# Minibinder variants against an Aeromonas N-acetyltransferase domain-containing protein

The target is an N-acetyltransferase domain-containing protein from Aeromonas.

Target sequence: MPTELRQLQASDAPALQRLFELAPAYQAAISHAPLCAQAAEEALTACPPTLPFSKRVIGCWEAGKLTAVLDLLRGYPEPTTAYLGLLLVGEPWQGAGRGQALYLHACTLARAWGATRLRLSVIASNEVALSFWQRRGFTECYRRELAGYRAEVIVLERAIDPAPSGHAPSLSPLTD

Starting binder sequence: MSEERRRRARANYEAVRAMLERYRASGGRDEALRREIINAIEFLLLTKPFPENRRLLEEILEEVRR

In silico complex, binder last:
Amino acid sequence: MPTELRQLQASDAPALQRLFELAPAYQAAISHAPLCAQAAEEALTACPPTLPFSKRVIGCWEAGKLTAVLDLLRGYPEPTTAYLGLLLVGEPWQGAGRGQALYLHACTLARAWGATRLRLSVIASNEVALSFWQRRGFTECYRRELAGYRAEVIVLERAIDPAPSGHAPSLSPLTD
Amino acid sequence: MSEERRRRARANYEAVRAMLERYRASGGRDEALRREIINAIEFLLLTKPFPENRRLLEEILEEVRR
């Protein structure tokens, strides 16, 4: 079945909420609280308060279902950094390389934006995510306790090579 | 740049302060604004290695979560 990558809009919040509901292990790994009913709406709009950034929330669609999501923020916290806010694969669709494919897509976008670094945060109790990122060369910048999370928040960062001059990669389906 | 980073940090903190003043004026009843403040602060705290306003932001977070 063909895979389609497309940017989510506000009207996609119900599909994104269903995707979050299909990732209960993720919710349990990061928080003591159950999934908030507004989680998808908040994920679609969350950004730094002073900067109208190009936020890209990109959904992976297969047979009309949203199976995975990538949240990437351009130019934050520094102009040459892309911030990866979320990379999530619904549990029915895990184990088939979708996380890696979305990560490579994020790298392609970040390079097209001229970013030289990727940055993200992982909750220390989310050992699967921490291992995933460490295997991809991310290293810890710092960590600290933050109320509301099950464990310390760890900020990870990785340098990326710049994109070739004058070419922006296509936002094609994962099968391209 | 150290000065550019301090200016950005100040601007972000002032934006959060402005939201807090509106939230207080609502008598703590504007739930959408409360969530917006929490989201903004959590985003700032998660993404900066050395936030100059860390303690002040955490105090706001404690207030709105009460």

All structures and binding effects here, however plausible, are computed predictions rather than measurements.

## The outer helices and the loop after helix 2

The variant p.Arg5Asn + p.Arg54Tyr is expected to be a weaker binder than the parent sequence. In the parent, binder Arg5 in helix 1 forms a salt bridge with target Glu78, and Arg54 in helix 3 rests against the like-charged target Arg144. Neutral asparagine cannot keep that bridge, but the variant has no reliable docked structure, and the two effects cannot be separated.

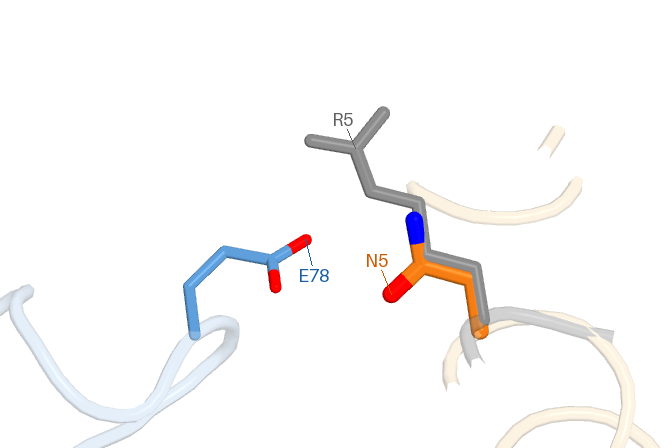
The p.Arg5Asn replacement overlaid on the parent pose near Glu78, with the old side chain gray, the new one orange and target residues blue. Only one of the repeated predictions is pictured each time, with dashes for its possible hydrogen bonds; the discussion ignores those that don't recur across predictions.

With p.Thr47Tyr + p.Pro49Asp, weaker binding is expected. Both positions lie in the binder's loop, where Thr47 hydrogen-bonds to target Tyr76 and touches Tyr83, and Pro49 leans on target Tyr142. The variant's placement is uncertain; tyrosine may be too bulky, or losing proline may loosen the loop.

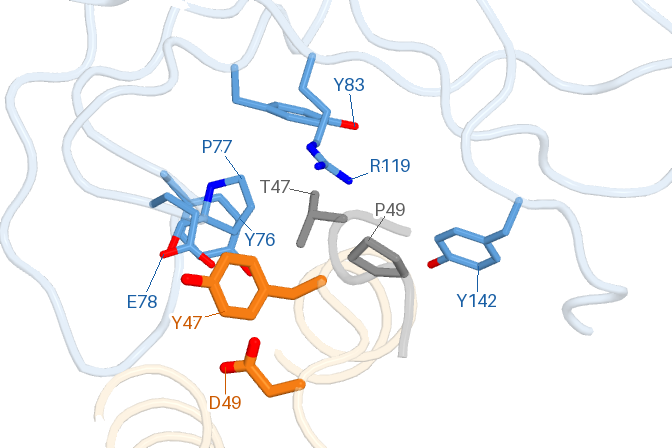
The p.Thr47Tyr + p.Pro49Asp replacements overlaid on the parent pose near target Tyr76, Tyr83 and Tyr142.

The single replacement p.Glu58Ser is also expected to weaken binding, and it leaves the docking unresolved. Binder Glu58, in helix 3, has no consistent contact with the target, so the contacts do not explain this result.

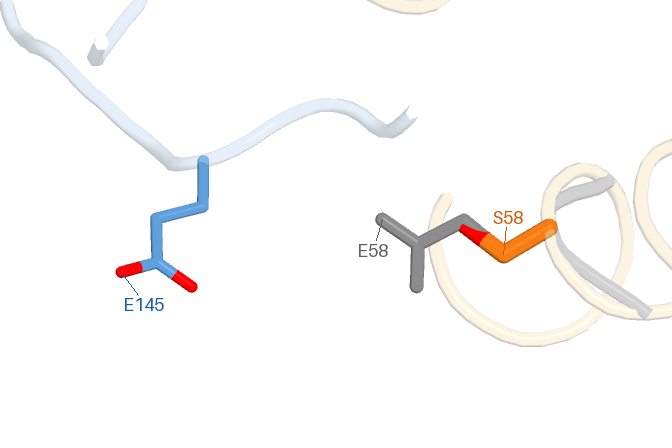
The p.Glu58Ser replacement overlaid on the parent pose near target Glu145.

Combining p.Ala11Asn + p.Thr47Trp gives what is expected to be a weaker binder, with no dependable pose. Binder Ala11 in helix 1 only grazes target Thr50, while Thr47 nestles against target Tyr76 and Tyr83. A second setback with an aromatic at position 47 suggests limited room, although neither ring is tested alone.

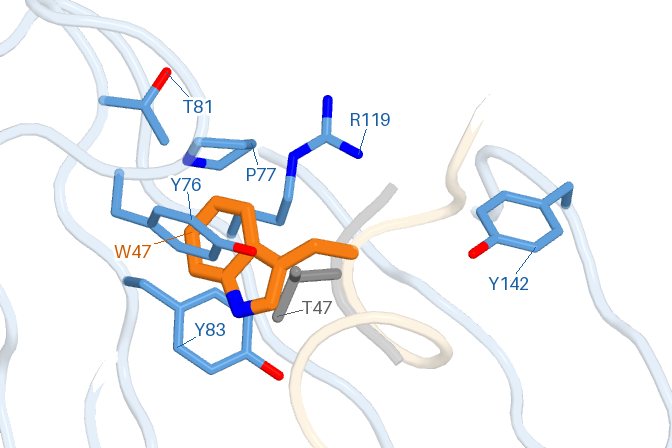
The p.Thr47Trp replacement overlaid on the parent pose among target Tyr76, Tyr83, Arg119 and Tyr142.

## Helix 2 and its flanking contacts

The p.Leu46Tyr variant is expected to bind more weakly. Binder Leu46, at the end of helix 2, lies against target Ser121, Leu146 and Val153, and its backbone hydrogen-bonds to Ser121. The variant cannot be placed with confidence, perhaps because a rigid, polar-tipped ring fits poorly where a branched aliphatic chain sits.

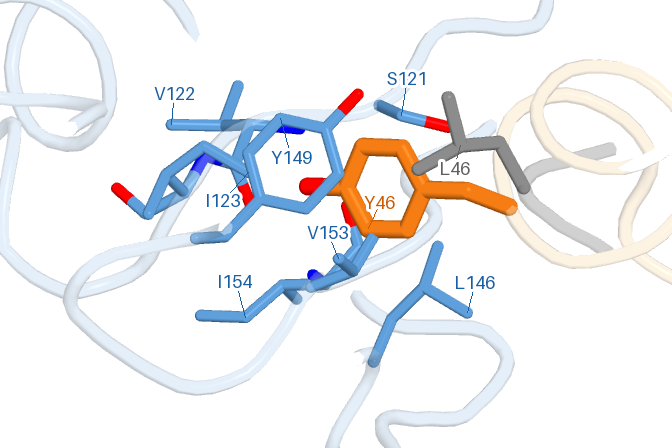
The p.Leu46Tyr replacement overlaid on the parent pose near target Ser121, Leu146 and Val153.

For p.Ala15Ser + p.Lys48Leu, the expectation is a weaker binder. Binder Ala15 in helix 1 touches target Pro49, and the backbone of loop residue Lys48 hydrogen-bonds to target Tyr142. Serine brings a hydroxyl to a nonpolar contact and leucine removes a charge, but with no trustworthy pose, either could be responsible.

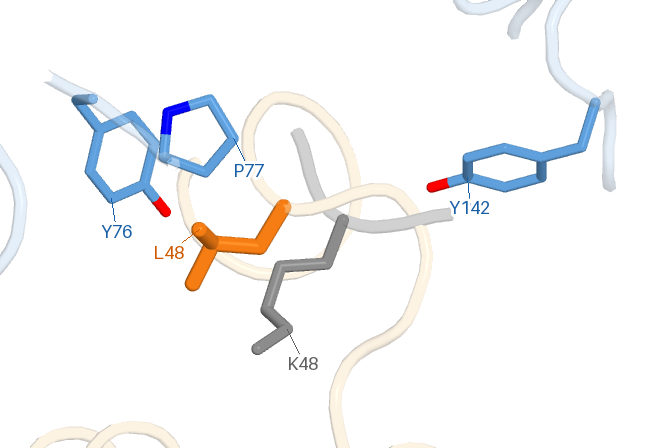
The p.Lys48Leu replacement overlaid on the parent pose near target Tyr76, Pro77 and Tyr142.

The pair p.Arg5Lys + p.Lys48Arg is expected to bind less strongly too. Both replacements conserve charge, and in principle could preserve the binder's salt bridge to target Glu78 and backbone bond to target Tyr142. No convincing complex emerges, and the parent's contacts do not show why.

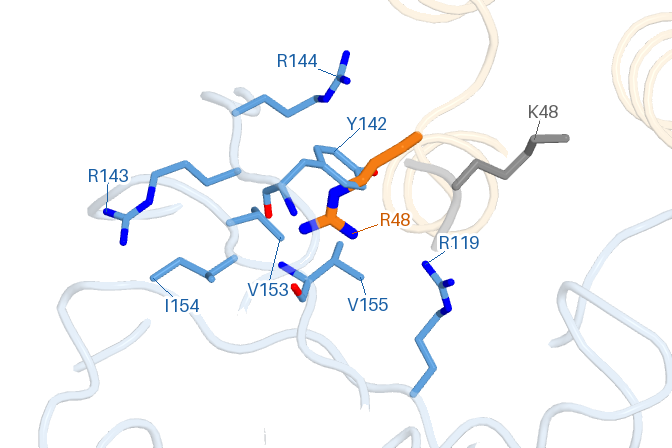
The p.Lys48Arg replacement overlaid on the parent pose near target Arg119, Tyr142 and Arg144.

Introducing p.Phe43Lys yields an expected weaker binder whose position on the target is uncertain. Binder Phe43 in helix 2 fills a largely hydrophobic pocket formed by target Cys47, Pro48, Leu73, Tyr76 and Tyr83. Lysine probably gives up the ring's broad packing while putting a charge in nonpolar surroundings.

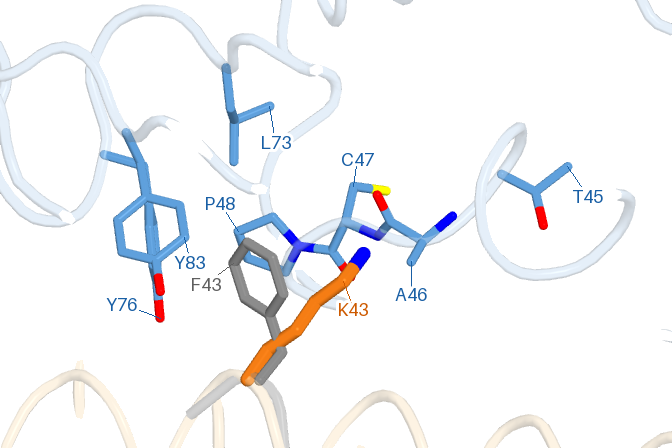
The p.Phe43Lys replacement overlaid on the parent pose among target Cys47, Pro48, Leu73, Tyr76 and Tyr83.

## The target's Tyr76–Pro79 loop and nearby strands

The variant p.Arg8Leu + p.Leu56Arg is expected to be a much stronger binder, and it becomes the parent sequence. In helix 1, Arg8 hydrogen-bonds to the backbone of target Pro77, whereas Leu8 packs against the rings of Tyr76 and Pro77. Binder Ser2, Glu4 and Arg5 gain contacts with target Glu78, Pro79 and Pro77, respectively, though Lys48 loses its bond to target Tyr142. Position 56, in helix 3, has no stable target contact before or after. Closer nonpolar packing by helix 1 is a plausible explanation, but neither replacement is isolated.

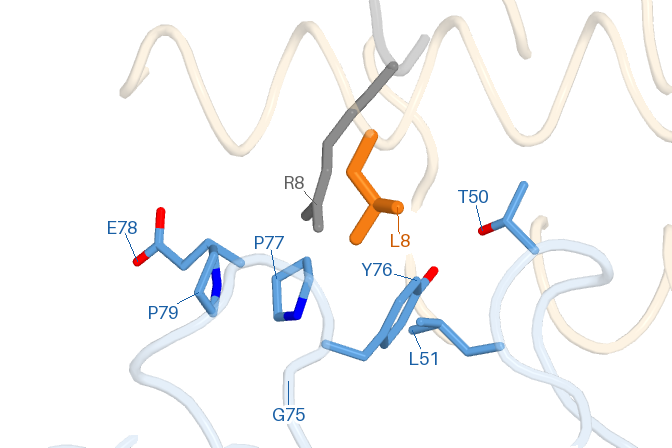
The p.Arg8Leu replacement beside target Tyr76, Pro77, Glu78 and Pro79.

Adding p.Thr47Asp is expected to strengthen binding further, and this replacement is carried forward. The binder's loop trades threonine's hydrogen bond to target Tyr76 for a salt bridge with Arg119 and a hydrogen bond to Tyr142, while touching Tyr83 and Val155. Binder Lys48 regains its backbone bond to Tyr142, although Leu46 loses contact with target Val153 and Arg54 with target Glu145. A compact carboxylate appears to suit this site, pairing with the arginine without the bulk of the aromatics tried earlier.

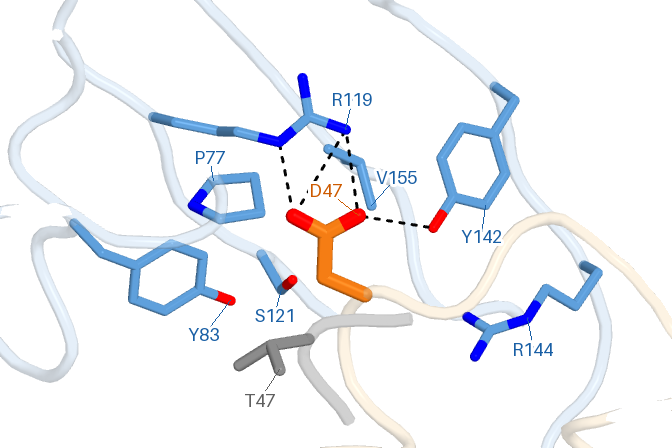
The p.Thr47Asp replacement among target Tyr83, Arg119, Tyr142 and Val155.

With p.Glu4Trp, a far weaker binder is expected. Glu4, near the start of helix 1, touches target Pro79, and tryptophan reaches both Glu78 and Pro79. Meanwhile, binder Leu46 recovers its contact with target Val153, but Asp47 stops packing against target Tyr83 and Val155. The large ring may shift how the binder sits, so extra local contact need not help.

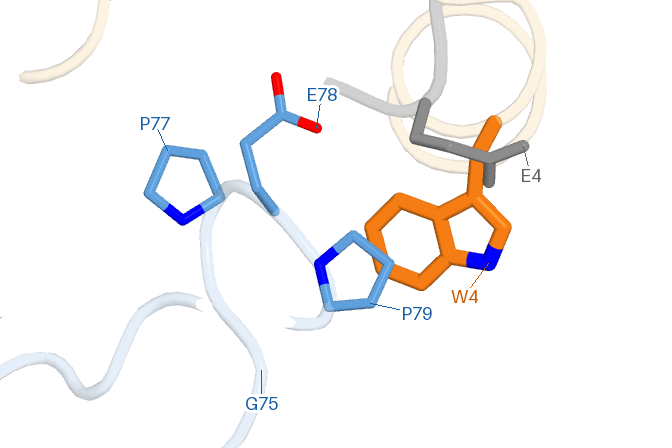
The p.Glu4Trp replacement beside target Pro77, Glu78 and Pro79.

The combination p.Arg5Phe + p.Ala11Thr is expected to bind much more weakly, and it has no credible docked arrangement. In the parent, binder Arg5 lies on target Pro77 and Glu78, near the like-charged Arg119, and Ala11 just brushes target Thr50. The beta-branched threonine could disturb helix 1, but the contacts do not identify a cause.

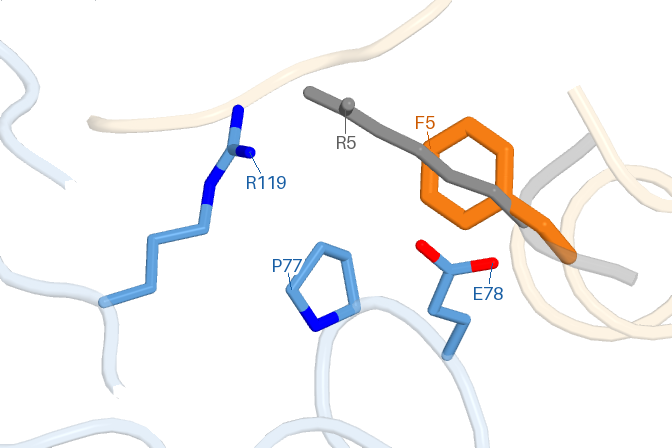
The p.Arg5Phe replacement near target Pro77, Glu78 and Arg119.

On its own, p.Leu8Phe is expected to make a weaker binder. The ring keeps leucine's contact with target Tyr76 but leaves Pro77 for Pro48 and Leu51. Binder Asp47 picks up target Pro77, while binder Asn12, Asn39 and Leu44 lose contacts with target Pro48, Thr45 and Tyr76, respectively. Phenylalanine seems to unsettle neighbors that leucine accommodates.

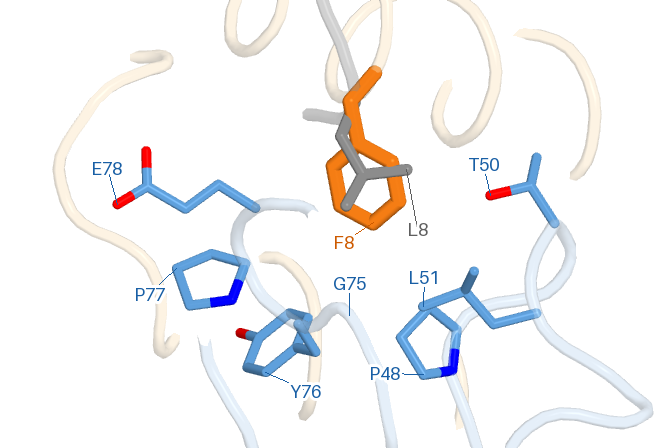
The p.Leu8Phe replacement among target Pro48, Leu51, Tyr76 and Pro77.

## Where helices 1 and 2 meet the target

The p.Arg5Ile + p.Lys48Glu variant is expected to be a stronger binder and takes over as the parent sequence. Binder Ile5 keeps the packing on target Pro77 and Glu78 without placing a positive charge near Arg119, and Glu48 keeps the backbone bond to target Tyr142. Binder Leu8 loses contact with target Tyr76, as does Ala40 with target Pro49. Both replacements make the binder less positive, which may suit a surface bearing Arg119 and Arg144, though their individual contributions are unknown.

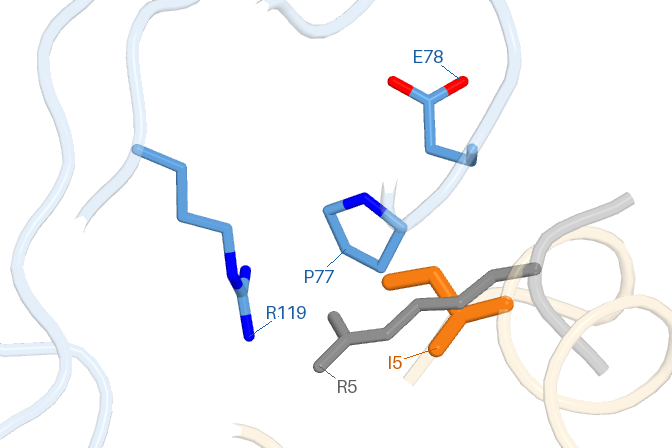
The p.Arg5Ile replacement beside target Pro77, Glu78 and Arg119.

For p.Ile5Phe + p.Phe43Tyr, binding is expected to be about the same, so the parent sequence stays. Binder Tyr43 touches the same pocket residues as phenylalanine, and Phe5 keeps target Pro77 but not Glu78. Binder Ser2, Leu8 and Ala40 gain contacts, while Asn12 loses one and Asn39 loses its hydrogen bonds to target Glu42 and Thr45. The pocket apparently accepts either ring, although opposing effects could cancel. Phe5 is tolerated here, so it does not by itself explain the earlier large drop.

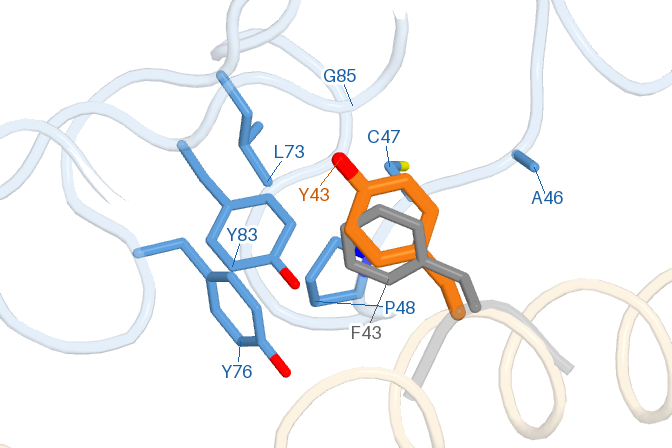
The p.Phe43Tyr replacement among target Ala46, Cys47, Pro48, Leu73, Tyr76 and Tyr83.

The pair p.Val16Tyr + p.Leu45Tyr is expected to be a far weaker binder. Binder Val16 in helix 1 scarcely reaches target Pro49, while Leu45 in helix 2 rests on target Leu146 and bonds to Arg144 through its backbone. The variant finds no reliable pose; either tyrosine might crowd the interface or the binder's own helices.

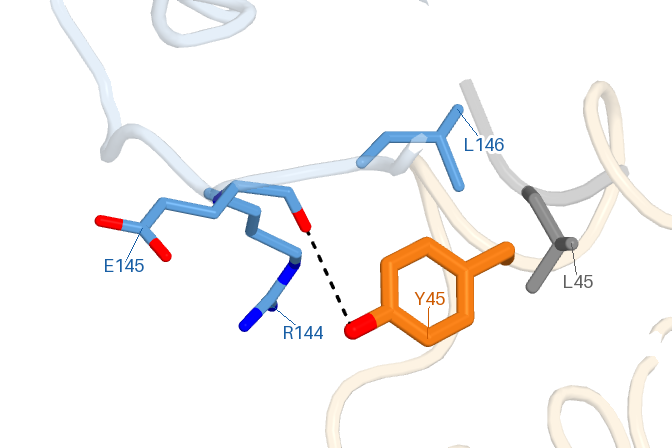
The p.Leu45Tyr replacement near target Arg144, Glu145 and Leu146.

## What the predictions favor

The best design carries p.Arg5Ile + p.Arg8Leu + p.Thr47Asp + p.Lys48Glu + p.Leu56Arg. It has a confidently modelled interface and is expected to be a much stronger binder than the starting design.

Final binder sequence: MSEEIRRLARANYEAVRAMLERYRASGGRDEALRREIINAIEFLLLDEPFPENRRRLEEILEEVRR

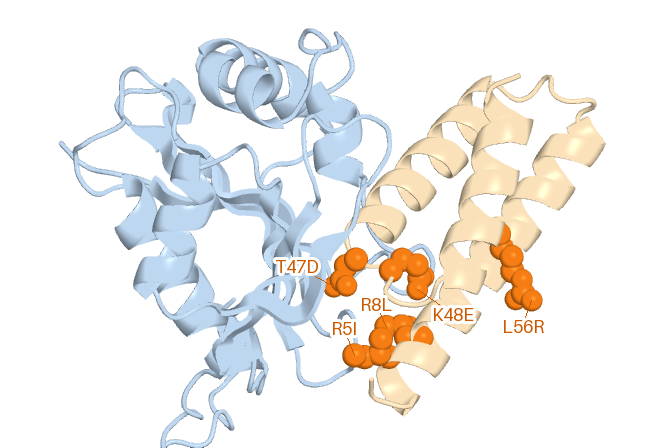
The final complex, with the target pale blue, the binder pale orange and the side chains that differ from the start as orange spheres.

The predictions favor an aromatic ring at binder position 43, in the pocket lined by target Pro48, Leu73, Tyr76 and Tyr83. Beside it, they favor Leu45 and Leu46, whose backbones bond to target Arg144 and Ser121, and a small acidic residue at position 47 facing target Arg119 and Tyr142. Glu48 and Pro49 continue the binder's contact with Tyr142.

In helix 1, the favored design lays aliphatic side chains at positions 5 and 8 against target Pro77, although both arrive with partner replacements. Binder Asn12 and Asn39, never varied, supply hydrogen bonds to target Thr50 and Thr45.

The predictions disfavor lysine at binder position 43, tryptophan at 4, phenylalanine at 8 and tyrosine at 46. Large rings at 16, 45 and 47 and larger residues at 11 are also suspect, on the less certain evidence of paired replacements.